An arginine on a loop of the target, a bacterial DUF4286 domain-containing protein, marks one end of the binding site, where glutamates from a 94-residue minibinder meet its positive charge. From there, the binder's first strand pairs with a target strand through backbone hydrogen bonds, while its first helix lies against the target's helical surface.

Target sequence: MNLSPVYYEVNIEVQKDIYEEYMAWLQAHIQKMLAIPGFEKADLSEKNARGKYQLVVLYQLASKDYLDQYFENHAPLMRQEAFTRFGEKVKIERRILEA

Starting binder: SVEEAMAKGNELFREIRKMHERLDEIVEEEAEEEESEEEKEELREKLEVEIKVIVHYDKNNPNLPSGVSLKSKSPEMLRIARRMLREVLRKVFN

Predicted structure:
Amino acid sequence: MNLSPVYYEVNIEVQKDIYEEYMAWLQAHIQKMLAIPGFEKADLSEKNARGKYQLVVLYQLASKDYLDQYFENHAPLMRQEAFTRFGEKVKIERRILEA
Amino acid sequence: SVEEAMAKGNELFREIRKMHERLDEIVEEEAEEEESEEEKEELREKLEVEIKVIVHYDKNNPNLPSGVSLKSKSPEMLRIARRMLREVLRKVFN
Repeated sequence: MNLSPVYYEVNIEVQKDIYEEYMAWLQAHIQKMLAIPGFEKADLSEKNARGKYQLVVLYQLASKDYLDQYFENHAPLMRQEAFTRFGEKVKIERRILEA
Repeated sequence: SVEEAMAKGNELFREIRKMHERLDEIVEEEAEEEESEEEKEELREKLEVEIKVIVHYDKNNPNLPSGVSLKSKSPEMLRIARRMLREVLRKVFN
């Protein structure tokens, strides 16, 4: 039994002119991510100050092994989907956080 | 349903964005009365309102937002923002 969850943090800067479209897409995208084995929960936070929008999605996975499987089996396709639609209008930084 | 929860989330984010734009307009109107860019920027920092929204998603059941927080150095701007936030929450969830 693995009792060590791991967190996958996605930090997103999105241009104002596509923000509404991006947010609608992102919420649907999160549902797709949660269907991937090992993904249990996601927190979407939005911080807005002076017209700058910072989004953070924090995924909780059941274990590091599930995260590794995501990177091996799913991440290329999921990342290509975002890039194809939004390209350079969205800047993404990703981190892995262990308890 | 998931579709209904996503629609509510989208509406909330949209209304919060509109709220923030209205707050920025107030701040810019006050800043335009200052003579220098340094004075304008100091006033913008003093009056700005930061809004943070967190929405929780579960594998089987999307949840409603668990929190909205407002931050400003200006008590007057916080009072205005809180009133706007109450109106937003009533519109989206009432």

Every structure and outcome here is computed rather than measured, by predicting the complex and scoring its interface. Each trial edits the working design, the best binder so far.

## Trial 1: Position 54

Ile54→Thr is superior by the score and is kept. On the binder's first strand, isoleucine only grazes target Leu44 and Ser45. Threonine rests against target Asp43 and hydrogen-bonds to Ser45, so its hydroxyl probably suits this polar patch while its branched shape still suits a strand.

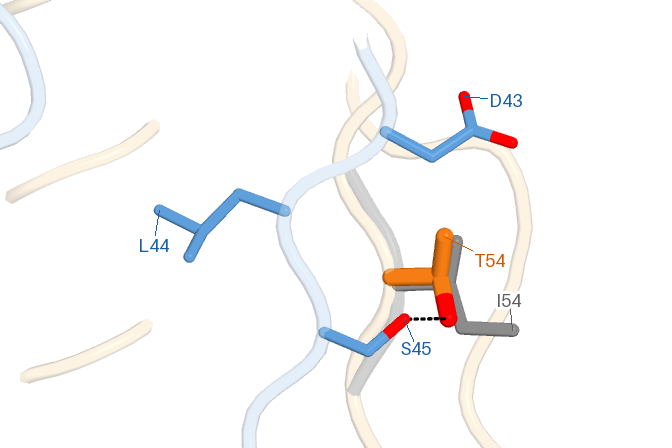
Ile54→Thr beside target Asp43, Leu44 and Ser45, with the old side chain gray, the new one orange and target residues blue. Here and below, any dashes link polar atoms that lie close in one sampled model; the text counts only contacts that most of the models share.

## Trial 2: Position 52

With Lys52→Leu, the design is expected to be a stronger binder, and the edit carries forward. Both side chains lie against target Lys47, but leucine removes a positive charge beside it. That relief, and a new salt bridge from binder Glu50 to the same lysine, may explain the gain.

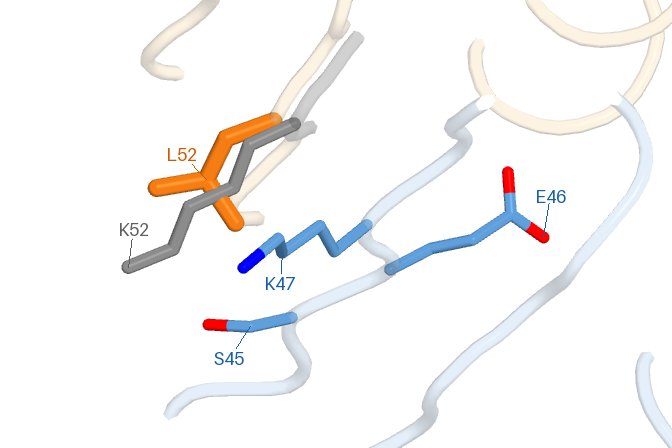
Lys52→Leu beside target Ser45, Glu46 and Lys47.

## Trial 3: Positions 13, 57 and 59

Phe13→Met + Tyr57→Phe + Lys59→Arg is inferior by the score and is dropped. In the first helix, methionine keeps target Leu44 but loses Met23 and Glu46. Binder Phe57 gives up a hydrogen bond to target Gln27, while binder Arg59 adds bonds to the target backbone. The losses apparently outweigh the gains.

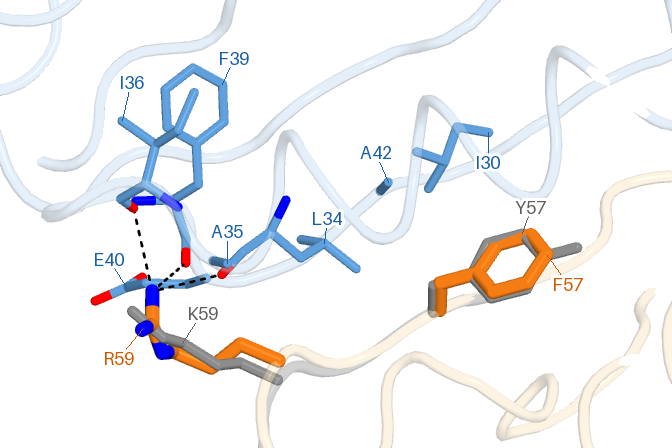
Tyr57→Phe and Lys59→Arg near target Ile30, Leu34, Glu40 and Ala42.

## Trial 4: Position 6

Met6→Gln scores about the same and is not kept. This helix position trades packing against target Gln27 for glancing contact with Ala28 and Gln31, suggesting that the methionine contributes little.

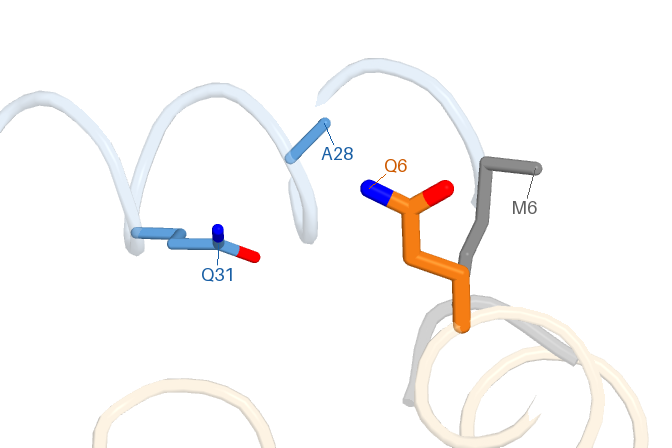
Met6→Gln near target Ala28 and Gln31, with the old binder laid onto the new pose.

## Trial 5: Position 13

Phe13→Lys is expected to give a weaker binder and is discarded. Lysine reaches target Met23 and Gln27 but leaves Leu44 and Glu46. A flexible, charged chain probably covers this partly hydrophobic patch less well than a ring.

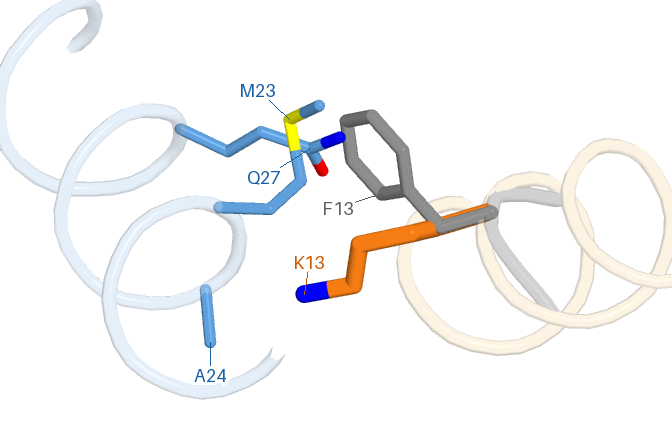
Phe13→Lys near target Met23, Ala24 and Gln27, with the old binder laid onto the new pose.

## Trial 6: Positions 2, 48 and 52

Val2→Ile + Glu48→Lys + Leu52→Ile leaves the score about level, so the working design stands. Binder position 2 still only brushes target Gln31. The loop lysine forfeits a salt bridge to target Arg50, and binder Ile52 sits more loosely against target Lys47. The contacts do not explain why these losses are tolerated.

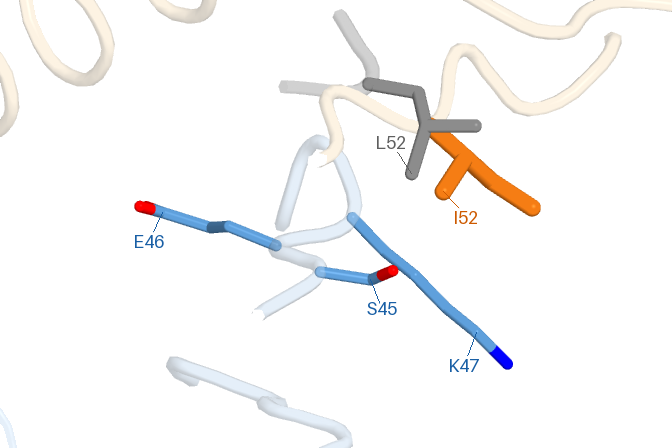
Leu52→Ile beside target Ser45, Glu46 and Lys47.

## Trial 7: Position 48

Glu48→Tyr makes no clear difference and is set aside. Tyrosine keeps the packing against target Arg50 without the salt bridge. Binder Glu45, in the second helix, forms one instead and may compensate.

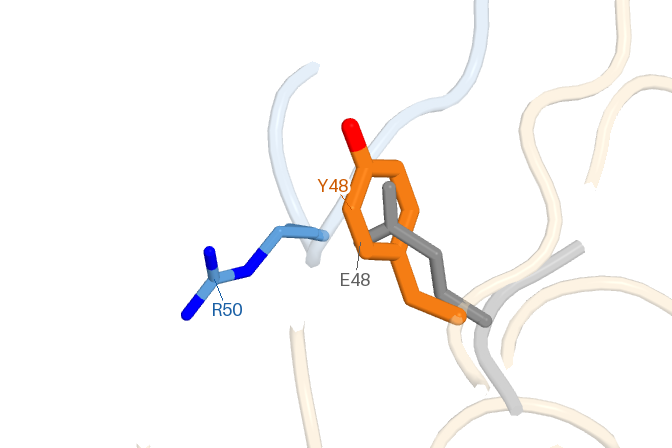
Glu48→Tyr beside target Arg50.

## Trial 8: Positions 10, 24 and 57

Asn10→Gln + Asp24→Met + Tyr57→Phe is superior by the score and becomes the working design. In the first helix, the longer glutamine settles against target Met23, Ala24 and Gln27, and methionine swaps a hydrogen bond for packing against target Arg50 and Gly51. On the strand, phenylalanine likewise trades a hydrogen bond for packing against target Gln27 and Gln31. Closer fit plausibly helps, though no single edit can take the credit.

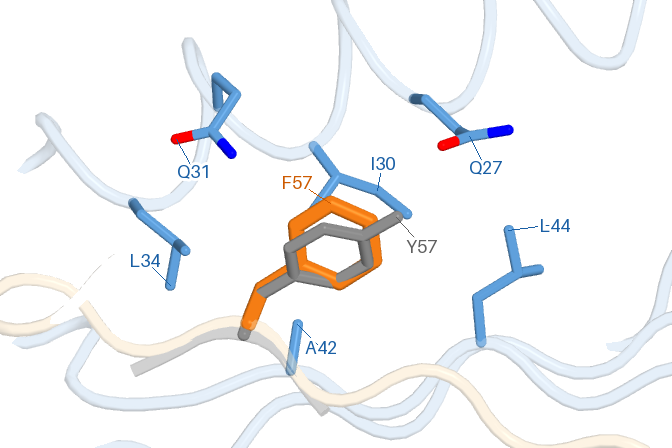
Tyr57→Phe among target Gln27, Ile30, Gln31 and Ala42.

## Trial 9: Position 13

Phe13→Met alone is far inferior by the score and is rejected. Methionine touches target Gln27 instead of Met23, Leu44 and Glu46. Hydrophobicity alone seems insufficient without the ring's breadth, and this edit may also have hurt trial 3.

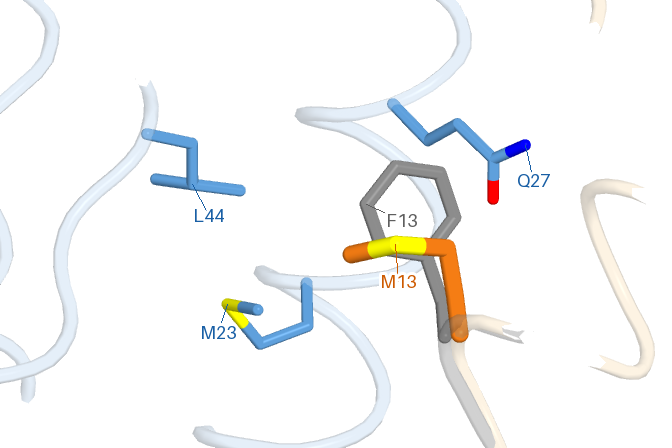
Phe13→Met near target Met23, Gln27 and Leu44, with the old binder laid onto the new pose.

## Trial 10: Position 20

His20→Tyr roughly ties with the working design and is not adopted. From the first helix, tyrosine hydrogen-bonds to the backbone of target Arg50 and Gly51. Binder Met24, Glu41 and Glu48 lose contacts with that arginine, perhaps cancelling the gain.

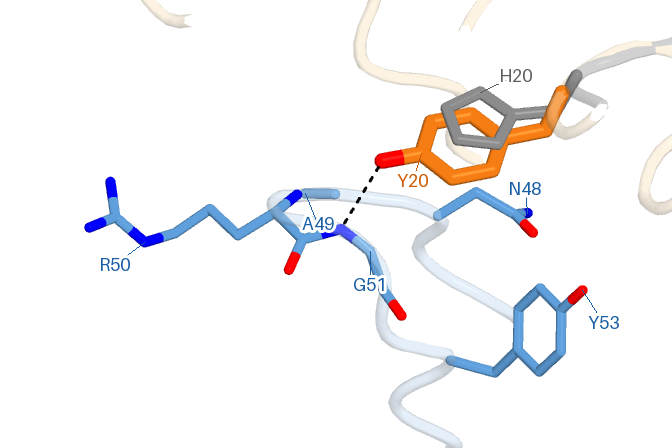
His20→Tyr beside target Asn48, Ala49, Arg50 and Gly51.

## Trial 11: Positions 6, 58 and 67

Met6→Gln + Asp58→His + Gly67→Thr is expected to make a stronger binder, and all three are kept. Histidine, on the first strand, packs against target Lys41, which aspartate hardly reaches. Glutamine loosens contact with target Gln27 and Ala28, and is neutral alone in trial 4. Threonine has no steady target contact but may stabilize the second strand. Their contributions cannot be separated.

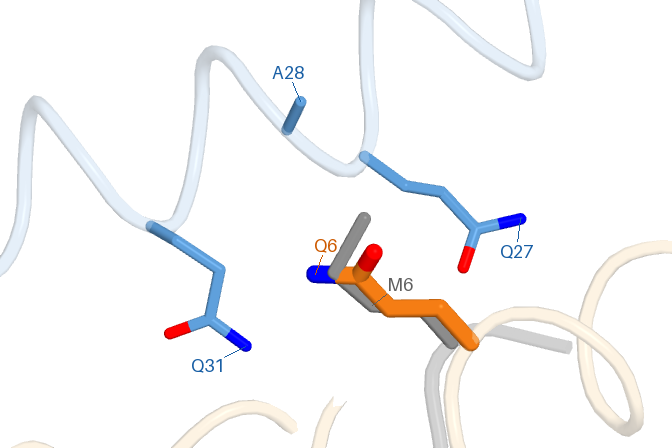
Met6→Gln near target Gln27, Ala28 and Gln31.

## Trial 12: Positions 13, 17 and 51

Phe13→His + Arg17→Lys + Ile51→Tyr is far inferior by the score and is dropped. Histidine loses target Leu44, and lysine, though still positive, loses the helix's salt bridges from this position to target Glu20 and Glu46. Tyrosine's new packing against target Glu46, Asn48 and Tyr53 apparently cannot compensate.

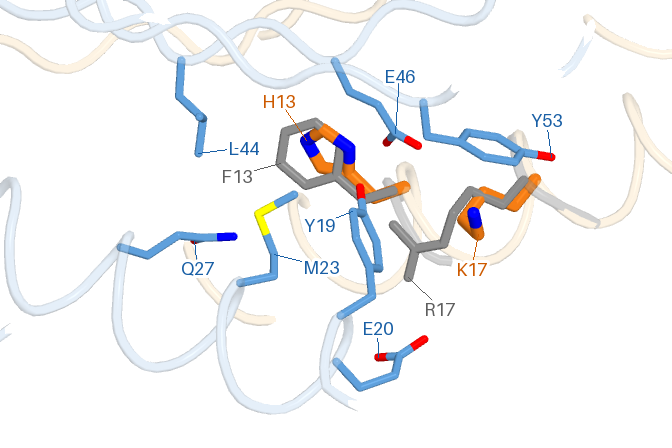
Arg17→Lys and Phe13→His near target Glu20, Met23, Leu44 and Glu46.

## Trial 13: Positions 45, 52 and 55

Glu45→Leu + Leu52→Ala + Val55→Phe is expected to be a weaker binder and is not kept. Leucine gives up a salt bridge to target Arg50, and alanine scarcely reaches target Lys47. Either loss could matter. Phenylalanine retains the backbone bond to target Leu44 but adds no contact.

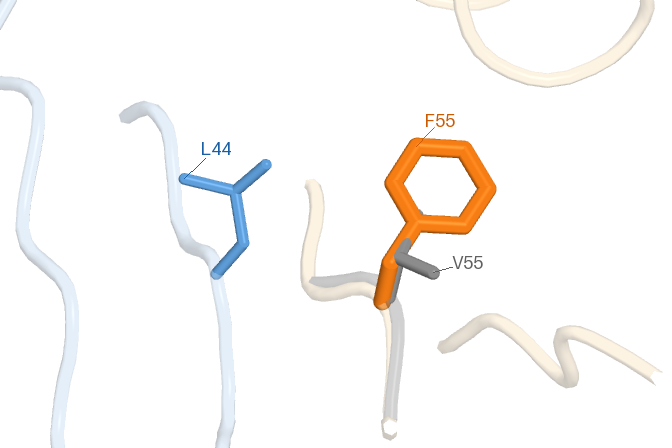
Val55→Phe beside target Leu44.

## Trial 14: Position 51

Ile51→Thr scores about evenly, so isoleucine stays. Both residues pair with target Asn48 through the backbone, which probably explains the tolerance.

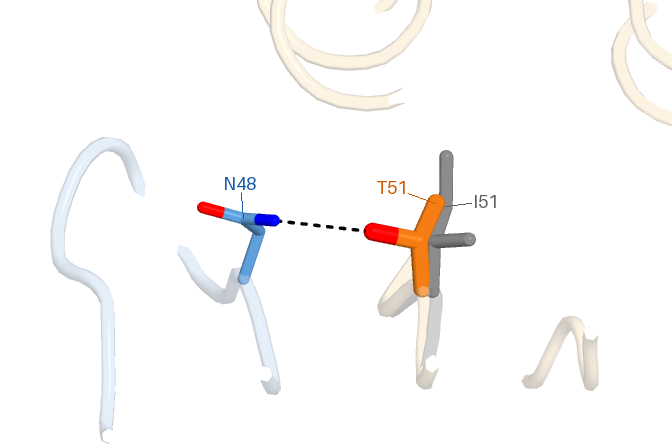
Ile51→Thr beside target Asn48.

## Trial 15: Positions 17, 48 and 55

Arg17→Trp + Glu48→Asn + Val55→Trp is expected to give a much weaker binder and is discarded. Binder Trp17 still meets target Tyr19 and Tyr53 but cannot form salt bridges with Glu20 and Glu46. Asparagine loses target Ala49, while binder Trp55 gains target Gln27. Lost charge pairing is a plausible cause, though it is not isolated.

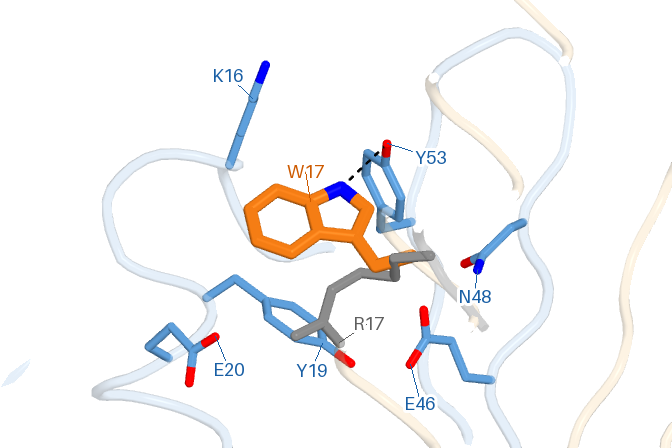
Arg17→Trp among target Tyr19, Glu20, Glu46 and Tyr53.

## Trial 16: Positions 6, 20 and 48

Gln6→Gly + His20→Gln + Glu48→Leu is far inferior by the score and is rejected. The new glutamine keeps target Asn48 but loses Ala49, and leucine loses a hydrogen bond to target Arg50's backbone. These modest changes hardly explain so large a drop; glycine may also destabilize the helix.

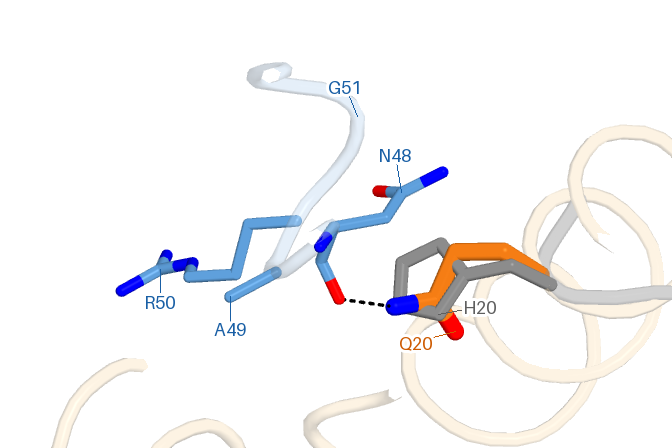
His20→Gln beside target Asn48, Ala49 and Arg50.

## Trial 17: Position 13

With Phe13→Arg, a much weaker binder is expected, so phenylalanine stays. Arginine retains target Met23 but loses Leu44 and Glu46, forming no salt bridge with the latter. As with lysine, charge seems a poor substitute for the ring.

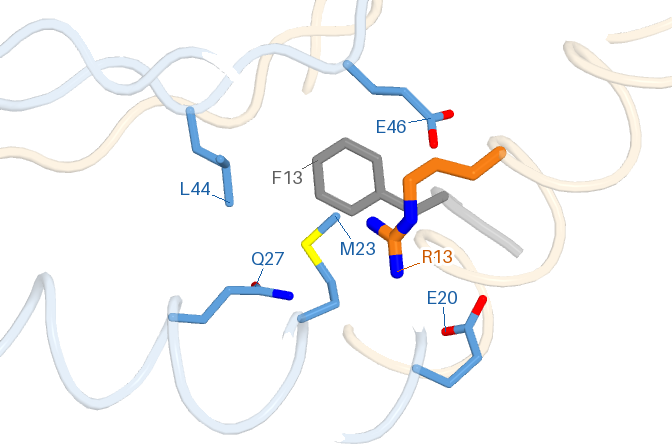
Phe13→Arg near target Met23, Leu44 and Glu46.

## Trial 18: Positions 45, 48 and 57

Glu45→Arg + Glu48→Arg + Phe57→Gln is far inferior by the score and is dropped. Binder Arg45 loses the salt bridge to target Arg50, and binder Arg48 brings a like charge close to it. Glutamine hydrogen-bonds to target Gln31 but surrenders the ring's packing, including against target Ile30 and Leu44. Repulsion and lost packing may both contribute.

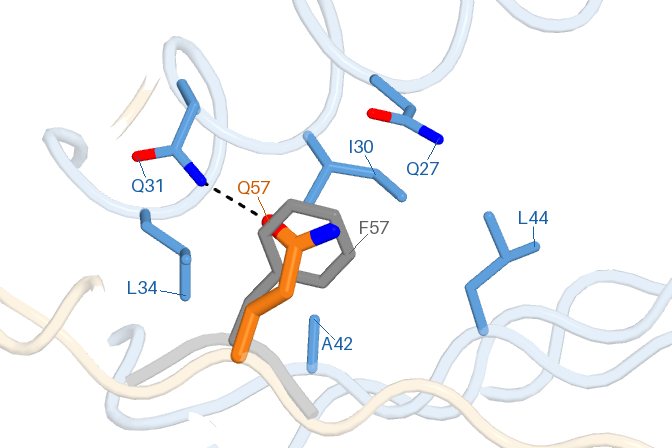
Phe57→Gln among target Gln27, Ile30, Gln31 and Leu44.

## Trial 19: Position 13

Phe13→His alone is expected to be a much weaker binder and is not kept. Histidine holds target Met23 and hydrogen-bonds to Glu46 but loses Leu44, while binder Arg17 loses its salt bridge to target Glu20. This ring appears too small or too polar for the patch.

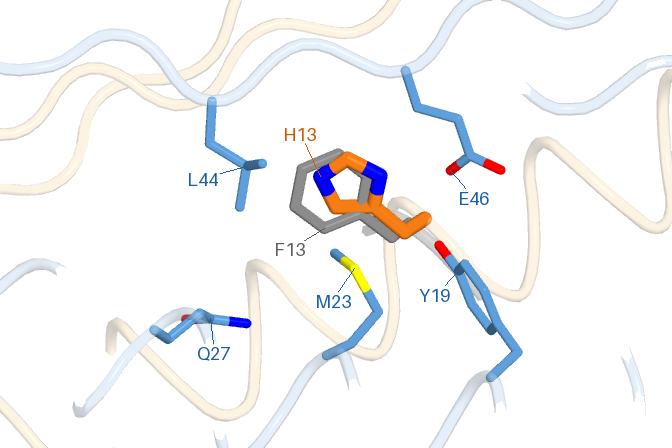
Phe13→His near target Met23, Leu44 and Glu46.

## The resulting design

The best design comes from trial 11 and is far superior to the start by the score. It carries Met6→Gln + Asn10→Gln + Asp24→Met + Lys52→Leu + Ile54→Thr + Tyr57→Phe + Asp58→His + Gly67→Thr.

Final binder: SVEEAQAKGQELFREIRKMHERLMEIVEEEAEEEESEEEKEELREKLEVEILVTVHFHKNNPNLPSTVSLKSKSPEMLRIARRMLREVLRKVFN

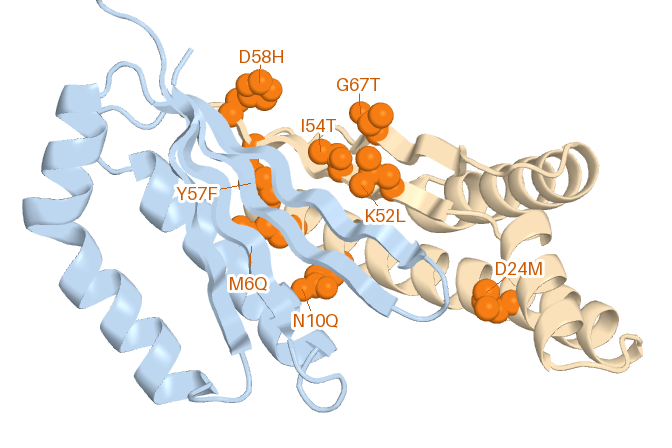
The final complex, with the target pale blue, the binder pale orange and side chains that differ from the start as orange spheres.

## What this target wants

The predictions favor a binder strand paired along target Glu40 to Asn48, with a helix beside it. The clearest preference is for binder Phe13, spanning target Met23, Leu44 and Glu46. Methionine, lysine, arginine and histidine each lose Leu44 when tried alone, and all score worse. On the strand, single edits favor a small hydroxyl-bearing side chain at binder position 54, by target Ser45, and a nonpolar one at binder position 52, by target Lys47.

Less directly, combined edits favor binder Phe57 against the target helix, Gln10 and Met24 for packing, Arg17 between the target's glutamates, and acidic residues near target Arg50. Binder positions 6, 20, 48 and 51 tolerate some substitutions. The predictions argue against replacing binder Phe13 and, more tentatively, against losing Arg17's salt bridges, putting glycine in the first helix or crowding target Arg50 with positive charge.